# Editing an antibody Fv against a bacterial SnoaL-like domain-containing protein

The target was a SnoaL-like domain-containing protein from bacteria.

Target sequence: MTRIEQNKQIVNAAFDHAEKGNLEGFLKALSQDFKWTTTGSTGVSGTYDVQGLINEYFPKITASFESMPVIVPDKIIADENHVIRLGHGEGGVAKNGLEYNNIYCFVIEVENEKIKSITEYCDTALVEKAELGQYQISEN

Starting Fv: VH: EVQLQQSGTVLARPGASVKMSCEASGYIDFFMSFHWVKQRPGQGLEWIGAIELFNGETSYIQKFKGKAKLTAVTSTTSVYMELSSLTNEDSAVYYCTLKPNIGGPLYWGQGTLVTVSA VL: EIVLTQSPVTLSVTPGDSVSLSCRASRDVSIVLHWFQQTSHESPRLLIKYISERDSGIPSRFSGSGSGTDFTLSINSVETEDFGMYFCQQVYKGIRTFGGGTKLEIK

Predicted complex (target, then binder):
């Protein structure tokens, strides 16, 4: 199996864990120095290490959705060190009632059979219309 | 397959408090939320509130703020509802439900009957 | 605060009849409008989510429609297992309210 094929399989397995809500399985796929970046200047934008992912990003995301979208892959492109995963959301509904089915480009760095970074690009106009990251975590 | 098991029938006096439980078994998404619903005999459904399993965050409808308190224990996937200052208006069946954050069916417990009498 | 008014309160029918149950909101609601069924001796179950989407395993004789303040649950050719209570529910920013319910009973 080529390194490119291995990289695609590693990323697809990690995204499958995330889709099924298996946080433990998703985290096991990540390197110790892992970074998640959501681009832009929205309420959910930023760069997070694993602690920030658990303690800041995930709480913001779950507080923002009545129904969290499933991200369906559209196209996967890879080289020896990176996977580009294009996809779209299905079934998403924000807490303000807006249907939220974004389009995504994930740029993913793979090193030593672990995911070293994920950078998420999406339609930030939809992020702002859905008010993601703008909901109170302690009160709903 | 997820199943919800609720604690047994409670008989209580006016002014007392009761704490009831709901335990989930099977595969659980840590992003799931637990919701509580009240139903008085022969009456409709009232949503009380919800608790998110992974962070313990709660929400309540205004009627139940200060009346109901939701807590969770993530190591056993158990949630609890405490009702305080009981009156006969609190005599009802209380359902717990499990709402997945990422797809999947909505699960209901069997209900806990609370009877408040002098 | 959003109030949901269901009508009729009771609907008596013969198996095989087709029926419509109404849920009217006190103001516009989002697409987060659900329908639940409760048959005797059982916990409620979700029938229709997001106005018109059947939950997994729900027979095609159930359908939902509506927008704004006016919503309908339709049952084509009522079967004996369909008798019981039906509730609509709206959700806004995580806060849920139910309608008062419609009892579907055998004539």
């Amino acid at each position: 199996m080529t390194r490119i094929e291995q990289n695609k399989q590693i990323v697809n397995a990690a995204f499958d864990h995330a889709e099924k809500g298996n946080l433990e399985g998703f985290l096991k796929a990540l390197s110790q120095d892992f970074k998640w970046t959501t681009t832009g200047s929205t309420g959910v934008s930023g760069t997070y290490d694993v602690q920030g992912l658990i303690n800041e990003y995930f709480p913001k995301i779950t507080a923002s959705f009545e129904s969290m979208p499933v991200i369906v892959p559209d196209k996967i492109i890879a080289d020896e060190n990176h996977v580009i995963r294009l996809g779209h959301g299905e079934g998403g509904v924000a807490k303000n009632g807006l249907e939220y089915n974004n389009i995504y480009c994930f740029v993913i760095e793979v090193e030593n059979e672990k995911i070293k970074s994920i950078t998420e690009y999406c339609d930030t106009a939809l992020v702002e219309k859905a008010e993601l990251g703008q909901y109170q975590i302690s009160e709903n | 397959e997820v199943q919800l098991q609720q604690s047994g029938t409670v008989l209580a006096r006016p002014g007392a408090s009761v704490k009831m439980s709901c335990e989930a078994s099977g595969y659980i998404d840590f992003f799931m939320s637990f919701h509580w619903v009240k139903q008085r005999p022969g009456q409709g459904l009232e949503w009380i509130g919800a608790i998110e399993l992974f962070n313990g965050e709660t929400s309540y409808i205004q009627k139940f703020k200060g009346k109901a308190k939701l807590t969770a224990v993530t190591s056993t996937t158990s949630v609890y509802m405490e009702l305080s200052s009981l009156t006969n208006e609190d005599s009802a069946v209380y359902y717990c439900t499990l709402k997945p954050n990422i797809g999947g069916p909505l699960y209901w417990g069997q209900g806990t009957l609370v009877t408040v009498s002098a | 605060e959003i109030v949901l008014t269901q009508s009729p309160v009771t609907l008596s029918v013969t198996p095989g009849d087709s029926v419509s149950l109404s849920c009217r909101a006190s103001r516009d609601v989002s697409i987060v409008l659900h329908w639940f069924q409760q048959t005797s001796h059982e916990s409620p179950r979700l029938l229709i989510k997001y106005i018109s989407e059947r939950d997994s395993g729900i027979p095609s004789r159930f359908s939902g429609s509506g927008s704004g303040t006016d919503f309908t649950l339709s049952i084509n050719s009522v079967e004996t297992e369909d008798f019981g209570m039906y509730f609509c529910q709206q959700v806004y920013k995580g806060i849920r309210t139910f309608g008062g319910g419609t009892k579907l009973e055998i004539k």

All structures and binding outcomes here were predicted by computation, and none was measured.

## Round 1: H:N55S

With H:N55S, binding was expected to stay level with the starting design. H:Asn55 in CDR-H2 only grazed target Pro59 (H: and L: mark the binder's heavy and light chains, each numbered sequentially). Serine made no lasting contact, so the original touch probably contributed little. The starting Fv remained the working design.

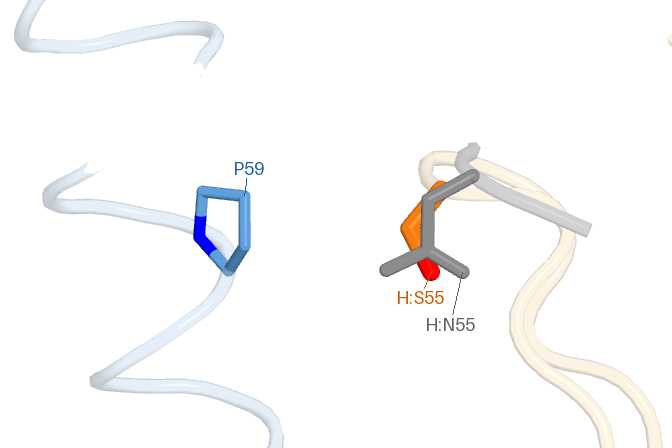
H:N55S beside target Pro59, with the old side chain in gray, the new one in orange and the target in blue. Each close-up shows one of several predicted models, with close polar atoms joined by dashes; the text follows the consensus of the predictions, so the two can differ.

## Round 2: H:I102V

Predicted affinity after H:I102V was essentially unchanged. In CDR-H3, H:Ile102 rested against target Glu19 and Met68. Valine, also branched and hydrophobic but one carbon smaller, kept Met68 and exchanged Glu19 for Val70. That looked like an even trade, and the edit was not kept.

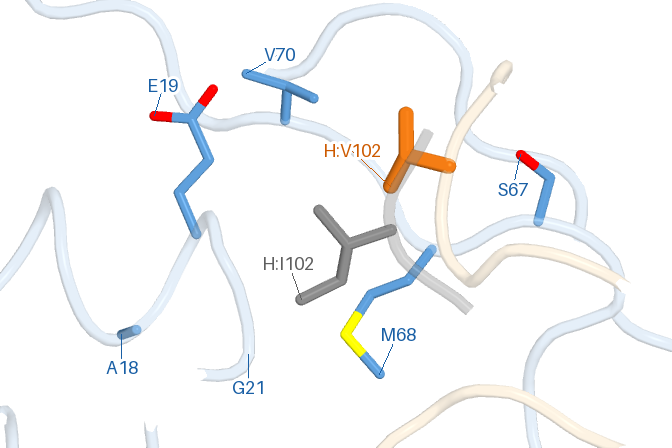
H:I102V with target Glu19, Met68, Val70 and their neighbors.

## Round 3: H:D29E

Modelling suggested that H:D29E had little effect on recognition of the target. H:Asp29 in CDR-H1 brushed target Lys20 and Gly21, and glutamate did the same. The extra methylene preserved the negative charge and reached no new partner, so aspartate stayed.

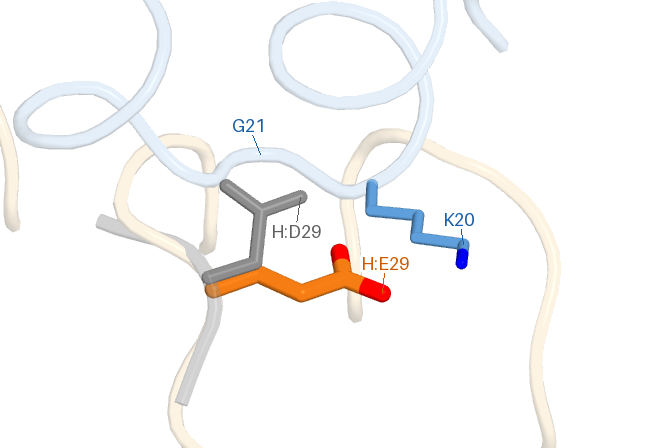
H:D29E near target Lys20 and Gly21.

## Round 4: H:D29S

Compared with the working design, H:D29S was predicted to enhance affinity. Serine touched target Lys20 and Gly21 as lightly as aspartate had, so the contacts did not explain the gain. Since the two acids had performed alike, a small, uncharged side chain may simply have suited this part of the loop better. The edit was carried forward.

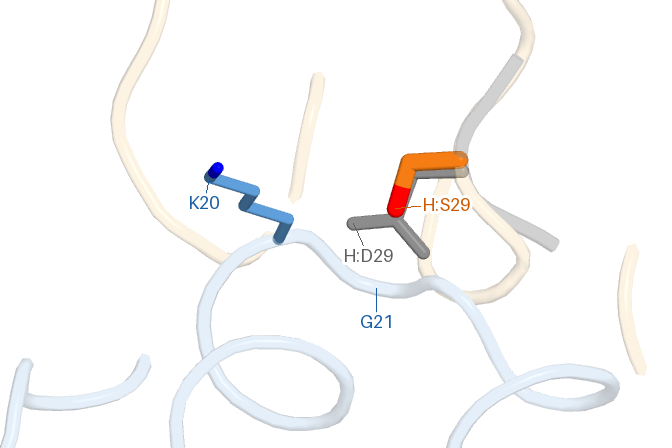
H:D29S near target Lys20 and Gly21.

## Round 5: H:N101L

Once H:N101L was introduced, binding was expected to match the working design. H:Asn101 in CDR-H3 lay against target Met68 and shared a backbone-to-backbone hydrogen bond with it. Leucine kept both interactions and added packing with target Thr62 and Phe65.

Elsewhere, H:Phe31 lost target Met68 and L:Lys93 lost target Tyr135, which may have cancelled the local gain. The edit was set aside.

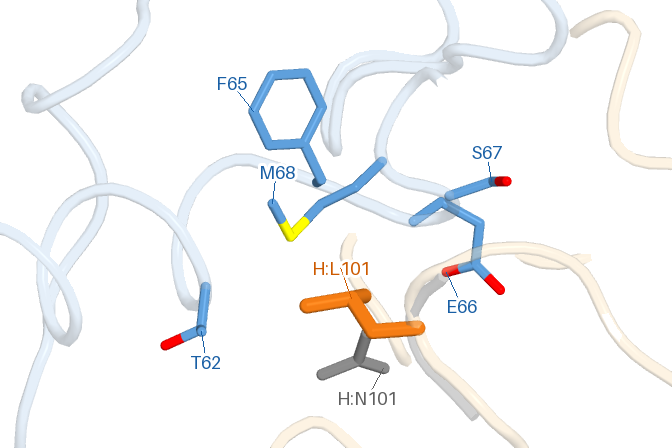
H:N101L among target Thr62, Phe65, Glu66, Ser67 and Met68.

## Round 6: H:F54N

Computed affinity after H:F54N was about the same. The ring of H:Phe54 in CDR-H2 sat against target Phe58 and Pro59, whereas asparagine hydrogen-bonded to target Thr62. H:Asn55 settled onto target Pro59 and H:Tyr27 gained a hydrogen bond to the backbone of target Asn22, while L:Lys93 lost target Asn96. The new contacts plausibly made up for the missing ring, but phenylalanine was retained.

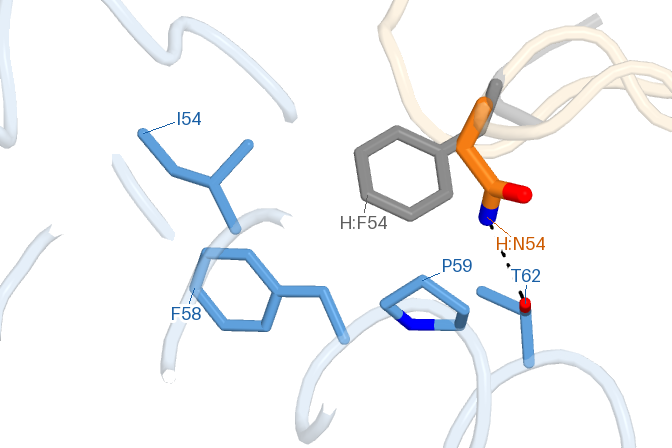
H:F54N with target Ile54, Phe58, Pro59 and Thr62.

## Round 7: H:K99T

The prediction was that H:K99T severely hindered recognition. H:Lys99 in CDR-H3 held target Glu66 in two ways, through a salt bridge to its side chain and a hydrogen bond to its backbone. Threonine is neutral and much shorter, so it probably could supply neither. The variant could not be placed reliably on the target, which left its contacts unknown. Lysine stayed.

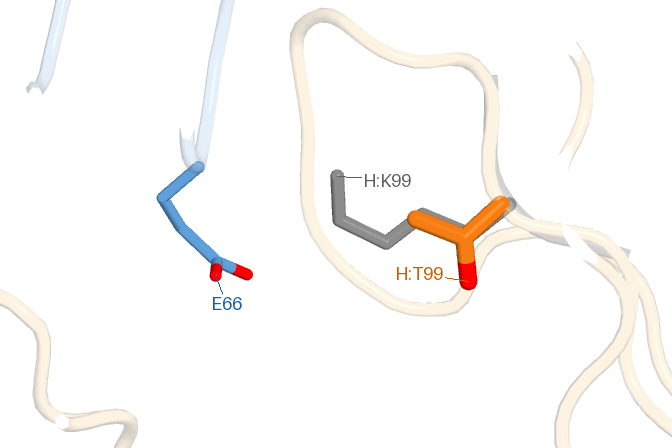
H:K99T near target Glu66, with the variant superimposed on the earlier design's pose.

## Round 8: H:F54E

Relative to the working design, H:F54E was predicted to reduce affinity sharply. Glutamate gave up the ring's packing with target Phe58 and Pro59 and found no stable partner. H:Glu57 gained contact with target Ser138, and H:Ile102 lost target Glu19.

Asparagine had been tolerated here, so losing the ring was not explanation enough. More likely, a negative charge was costly beside this nonpolar patch, with no hydrogen bond to compensate. The edit was discarded.

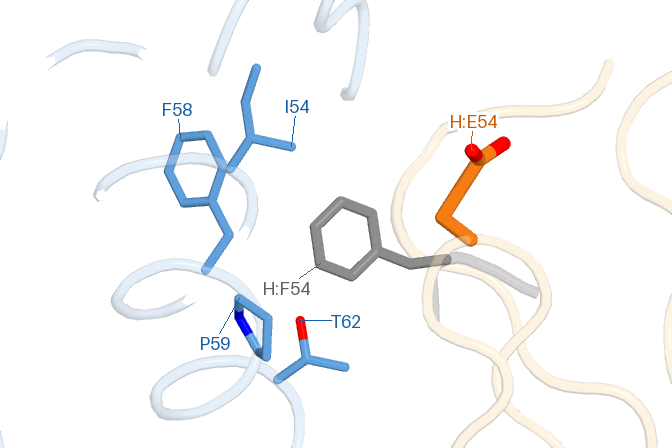
H:F54E with target Ile54, Phe58, Pro59 and Thr62.

## Round 9: L:G94P

With L:G94P, binding was expected to fall far below that of the working design. L:Gly94 in CDR-L3 only skimmed target Glu66 and Lys95, and the proline variant gave no trustworthy bound arrangement. Glycine allows backbone angles that proline forbids, so the edit may have distorted the loop that presented L:Lys93 to target Lys95 and L:Arg96 to target Glu66. Glycine was kept.

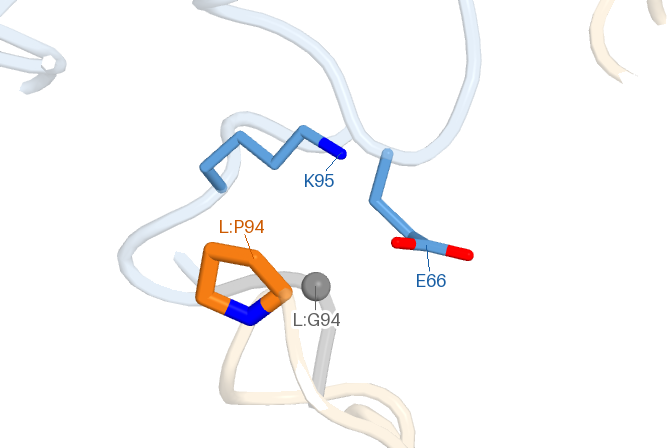
L:G94P beside target Glu66 and Lys95.

## Round 10: L:K93M

Modelled affinity after L:K93M was effectively unchanged. L:Lys93 in CDR-L3 made a main-chain hydrogen bond with the backbone of target Lys95 and leaned on target Asn96 and Tyr135. Methionine preserved all of this and added packing with Lys95, while H:Glu57 gained a hydrogen bond to the backbone of target Ser138. The lysine's charge therefore seemed dispensable, although the edit was not adopted.

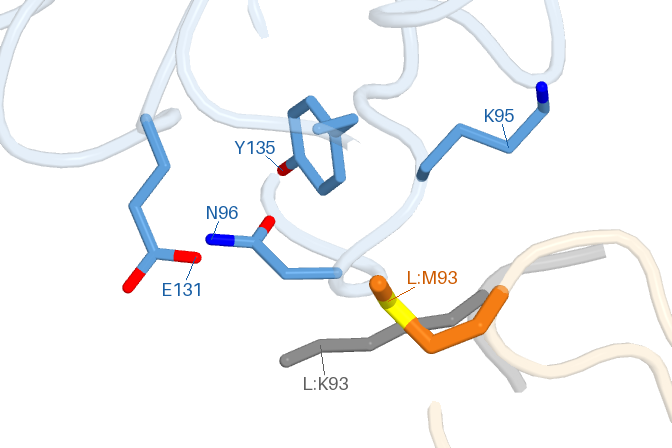
L:K93M with target Lys95, Asn96, Glu131 and Tyr135.

## Round 11: H:G103R

Modelling indicated that H:G103R enhanced recognition of the target. H:Gly103 in CDR-H3 had no persistent contact. Arginine lay against target Gly91 and hydrogen-bonded to its backbone, while its own backbone bonded to target Ser67. A long side chain rich in hydrogen-bond donors is well suited to reaching the exposed main chain at a glycine.

H:Tyr27 also gained packing with target Lys20, and H:Glu52 a hydrogen bond to target Thr62. In exchange, H:Phe31, H:Ile102 and L:Lys93 lost target Met68, Glu19 and Asn96, respectively. The gains apparently outweighed the losses, and the working design became H:D29S+H:G103R.

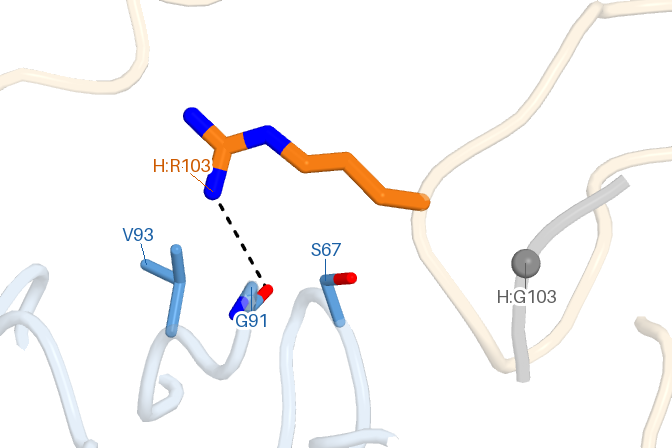
H:G103R with target Ser67, Gly91 and Val93.

## Round 12: L:K93Y

Against the updated working design, L:K93Y was predicted to preserve affinity. Tyrosine kept the lysine's backbone bond to target Lys95 and its contact with Tyr135, adding packing with target Asn96 and a hydrogen bond to Glu131. H:Tyr27 lost target Lys20. With lysine, methionine and tyrosine all tolerated, the shared backbone bond and Tyr135 contact probably mattered more than side-chain identity. Lysine remained.

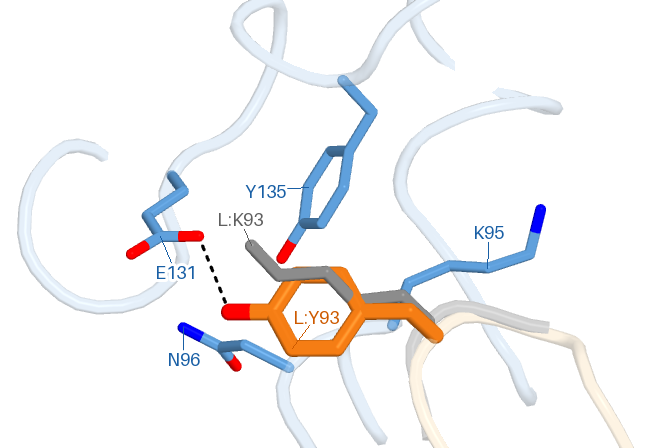
L:K93Y with target Lys95, Asn96, Glu131 and Tyr135.

## Round 13: H:F54I

With H:F54I, binding was expected to hold level. In the working design, H:Phe54 now covered target Ile54 as well as Phe58 and Pro59. Isoleucine retained the latter two, and H:Glu52 lost its hydrogen bond to target Thr62. An aliphatic group seemed adequate, consistent with a site that accepted varied neutral residues but not glutamate. The edit was not carried forward.

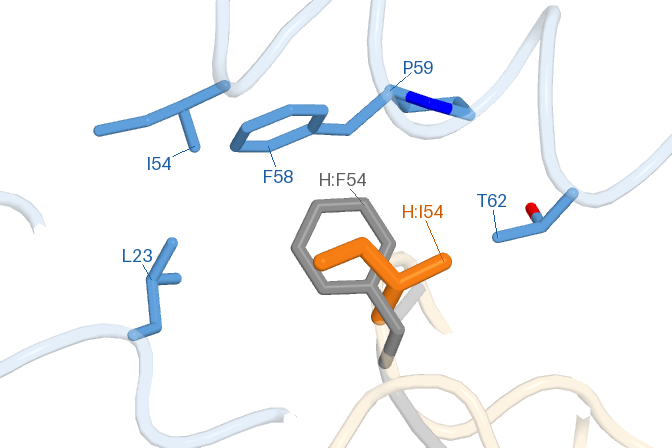
H:F54I with target Leu23, Ile54, Phe58, Pro59 and Thr62.

## Round 14: H:G104S

Predicted affinity after H:G104S was greatly reduced. Neither glycine nor serine at this CDR-H3 position held a contact with the target, so the effect appeared indirect. H:Phe31 and H:Phe54 both came away from target Phe58 and H:Glu52 lost its bond to target Thr62, although H:Phe30 gained packing with target Gly21. The loop may have needed glycine's flexibility or small size to seat the heavy chain. Serine was rejected.

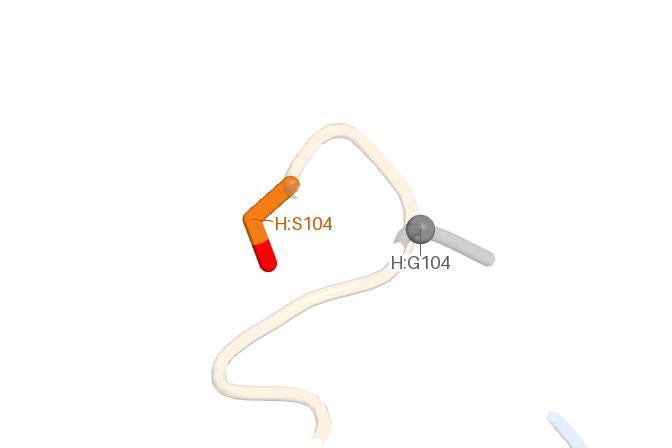
H:G104S with the earlier binder superimposed on the new pose and no target residue near enough to draw.

## Round 15: L:Y92D

Compared with the working design, L:Y92D was predicted to leave affinity about where it was. L:Tyr92 in CDR-L3 made only glancing contact with target Lys95, and aspartate made none that lasted. Neighboring L:Lys93 lost target Tyr135 at no evident cost, suggesting that this contact was also expendable. Tyrosine stayed.

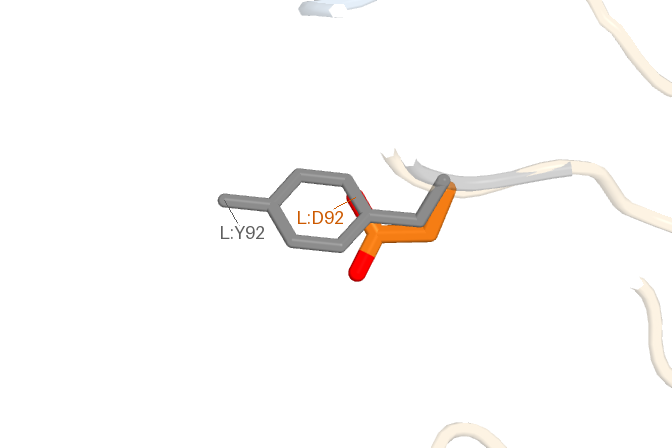
L:Y92D, with no target residue close enough to show.

## The resulting design and what the predictions favor

The best design overall was H:D29S+H:G103R, predicted to bind far better than the starting Fv, with a confidently modelled interface.

Final Fv: VH: EVQLQQSGTVLARPGASVKMSCEASGYISFFMSFHWVKQRPGQGLEWIGAIELFNGETSYIQKFKGKAKLTAVTSTTSVYMELSSLTNEDSAVYYCTLKPNIRGPLYWGQGTLVTVSA VL: EIVLTQSPVTLSVTPGDSVSLSCRASRDVSIVLHWFQQTSHESPRLLIKYISERDSGIPSRFSGSGSGTDFTLSINSVETEDFGMYFCQQVYKGIRTFGGGTKLEIK

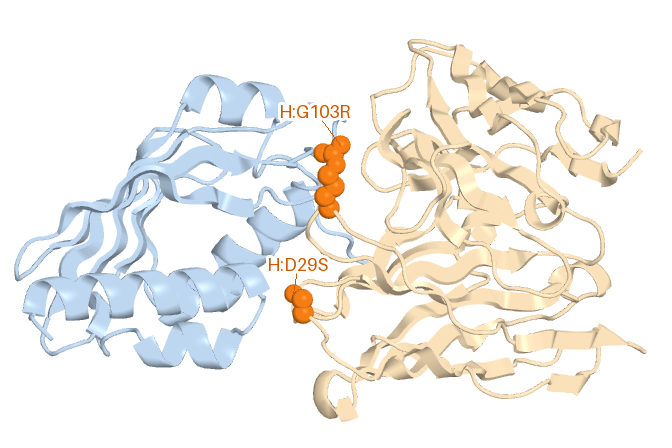
The whole final complex, with the target in pale blue, the binder in pale orange and the H:D29S+H:G103R side chains as orange spheres.

The predictions favor a binder that meets target Glu66 with positive charge. H:Lys99 and L:Arg96 supplied the salt bridges, with L:Val32 and L:Val91 packed alongside, though only H:Lys99 was tested. They also favor arginine at H:103, bonding to target Ser67 and Gly91, and serine over an acid at H:29.

H:101 and L:93 bonded through their backbones to target Met68 and Lys95, and both accepted other side chains. Either isoleucine or valine at H:102 served against target Met68. At H:54, facing target Phe58 and Pro59, neutral residues fared alike whether they packed there or hydrogen-bonded to Thr62. Further nonpolar contacts, none of them edited, came from H:Phe30 on target Leu23, H:Phe31 on target Phe58 and Thr62, and L:Ile31 and L:Tyr50 on target Val93.

The predictions argue against removing the lysine at H:99, placing glutamate at H:54, or replacing the glycines at L:94 and H:104, at least with proline and serine, respectively. Those glycines made little or no contact with the target, yet editing them caused large predicted losses, probably because they let the loops position the residues that did.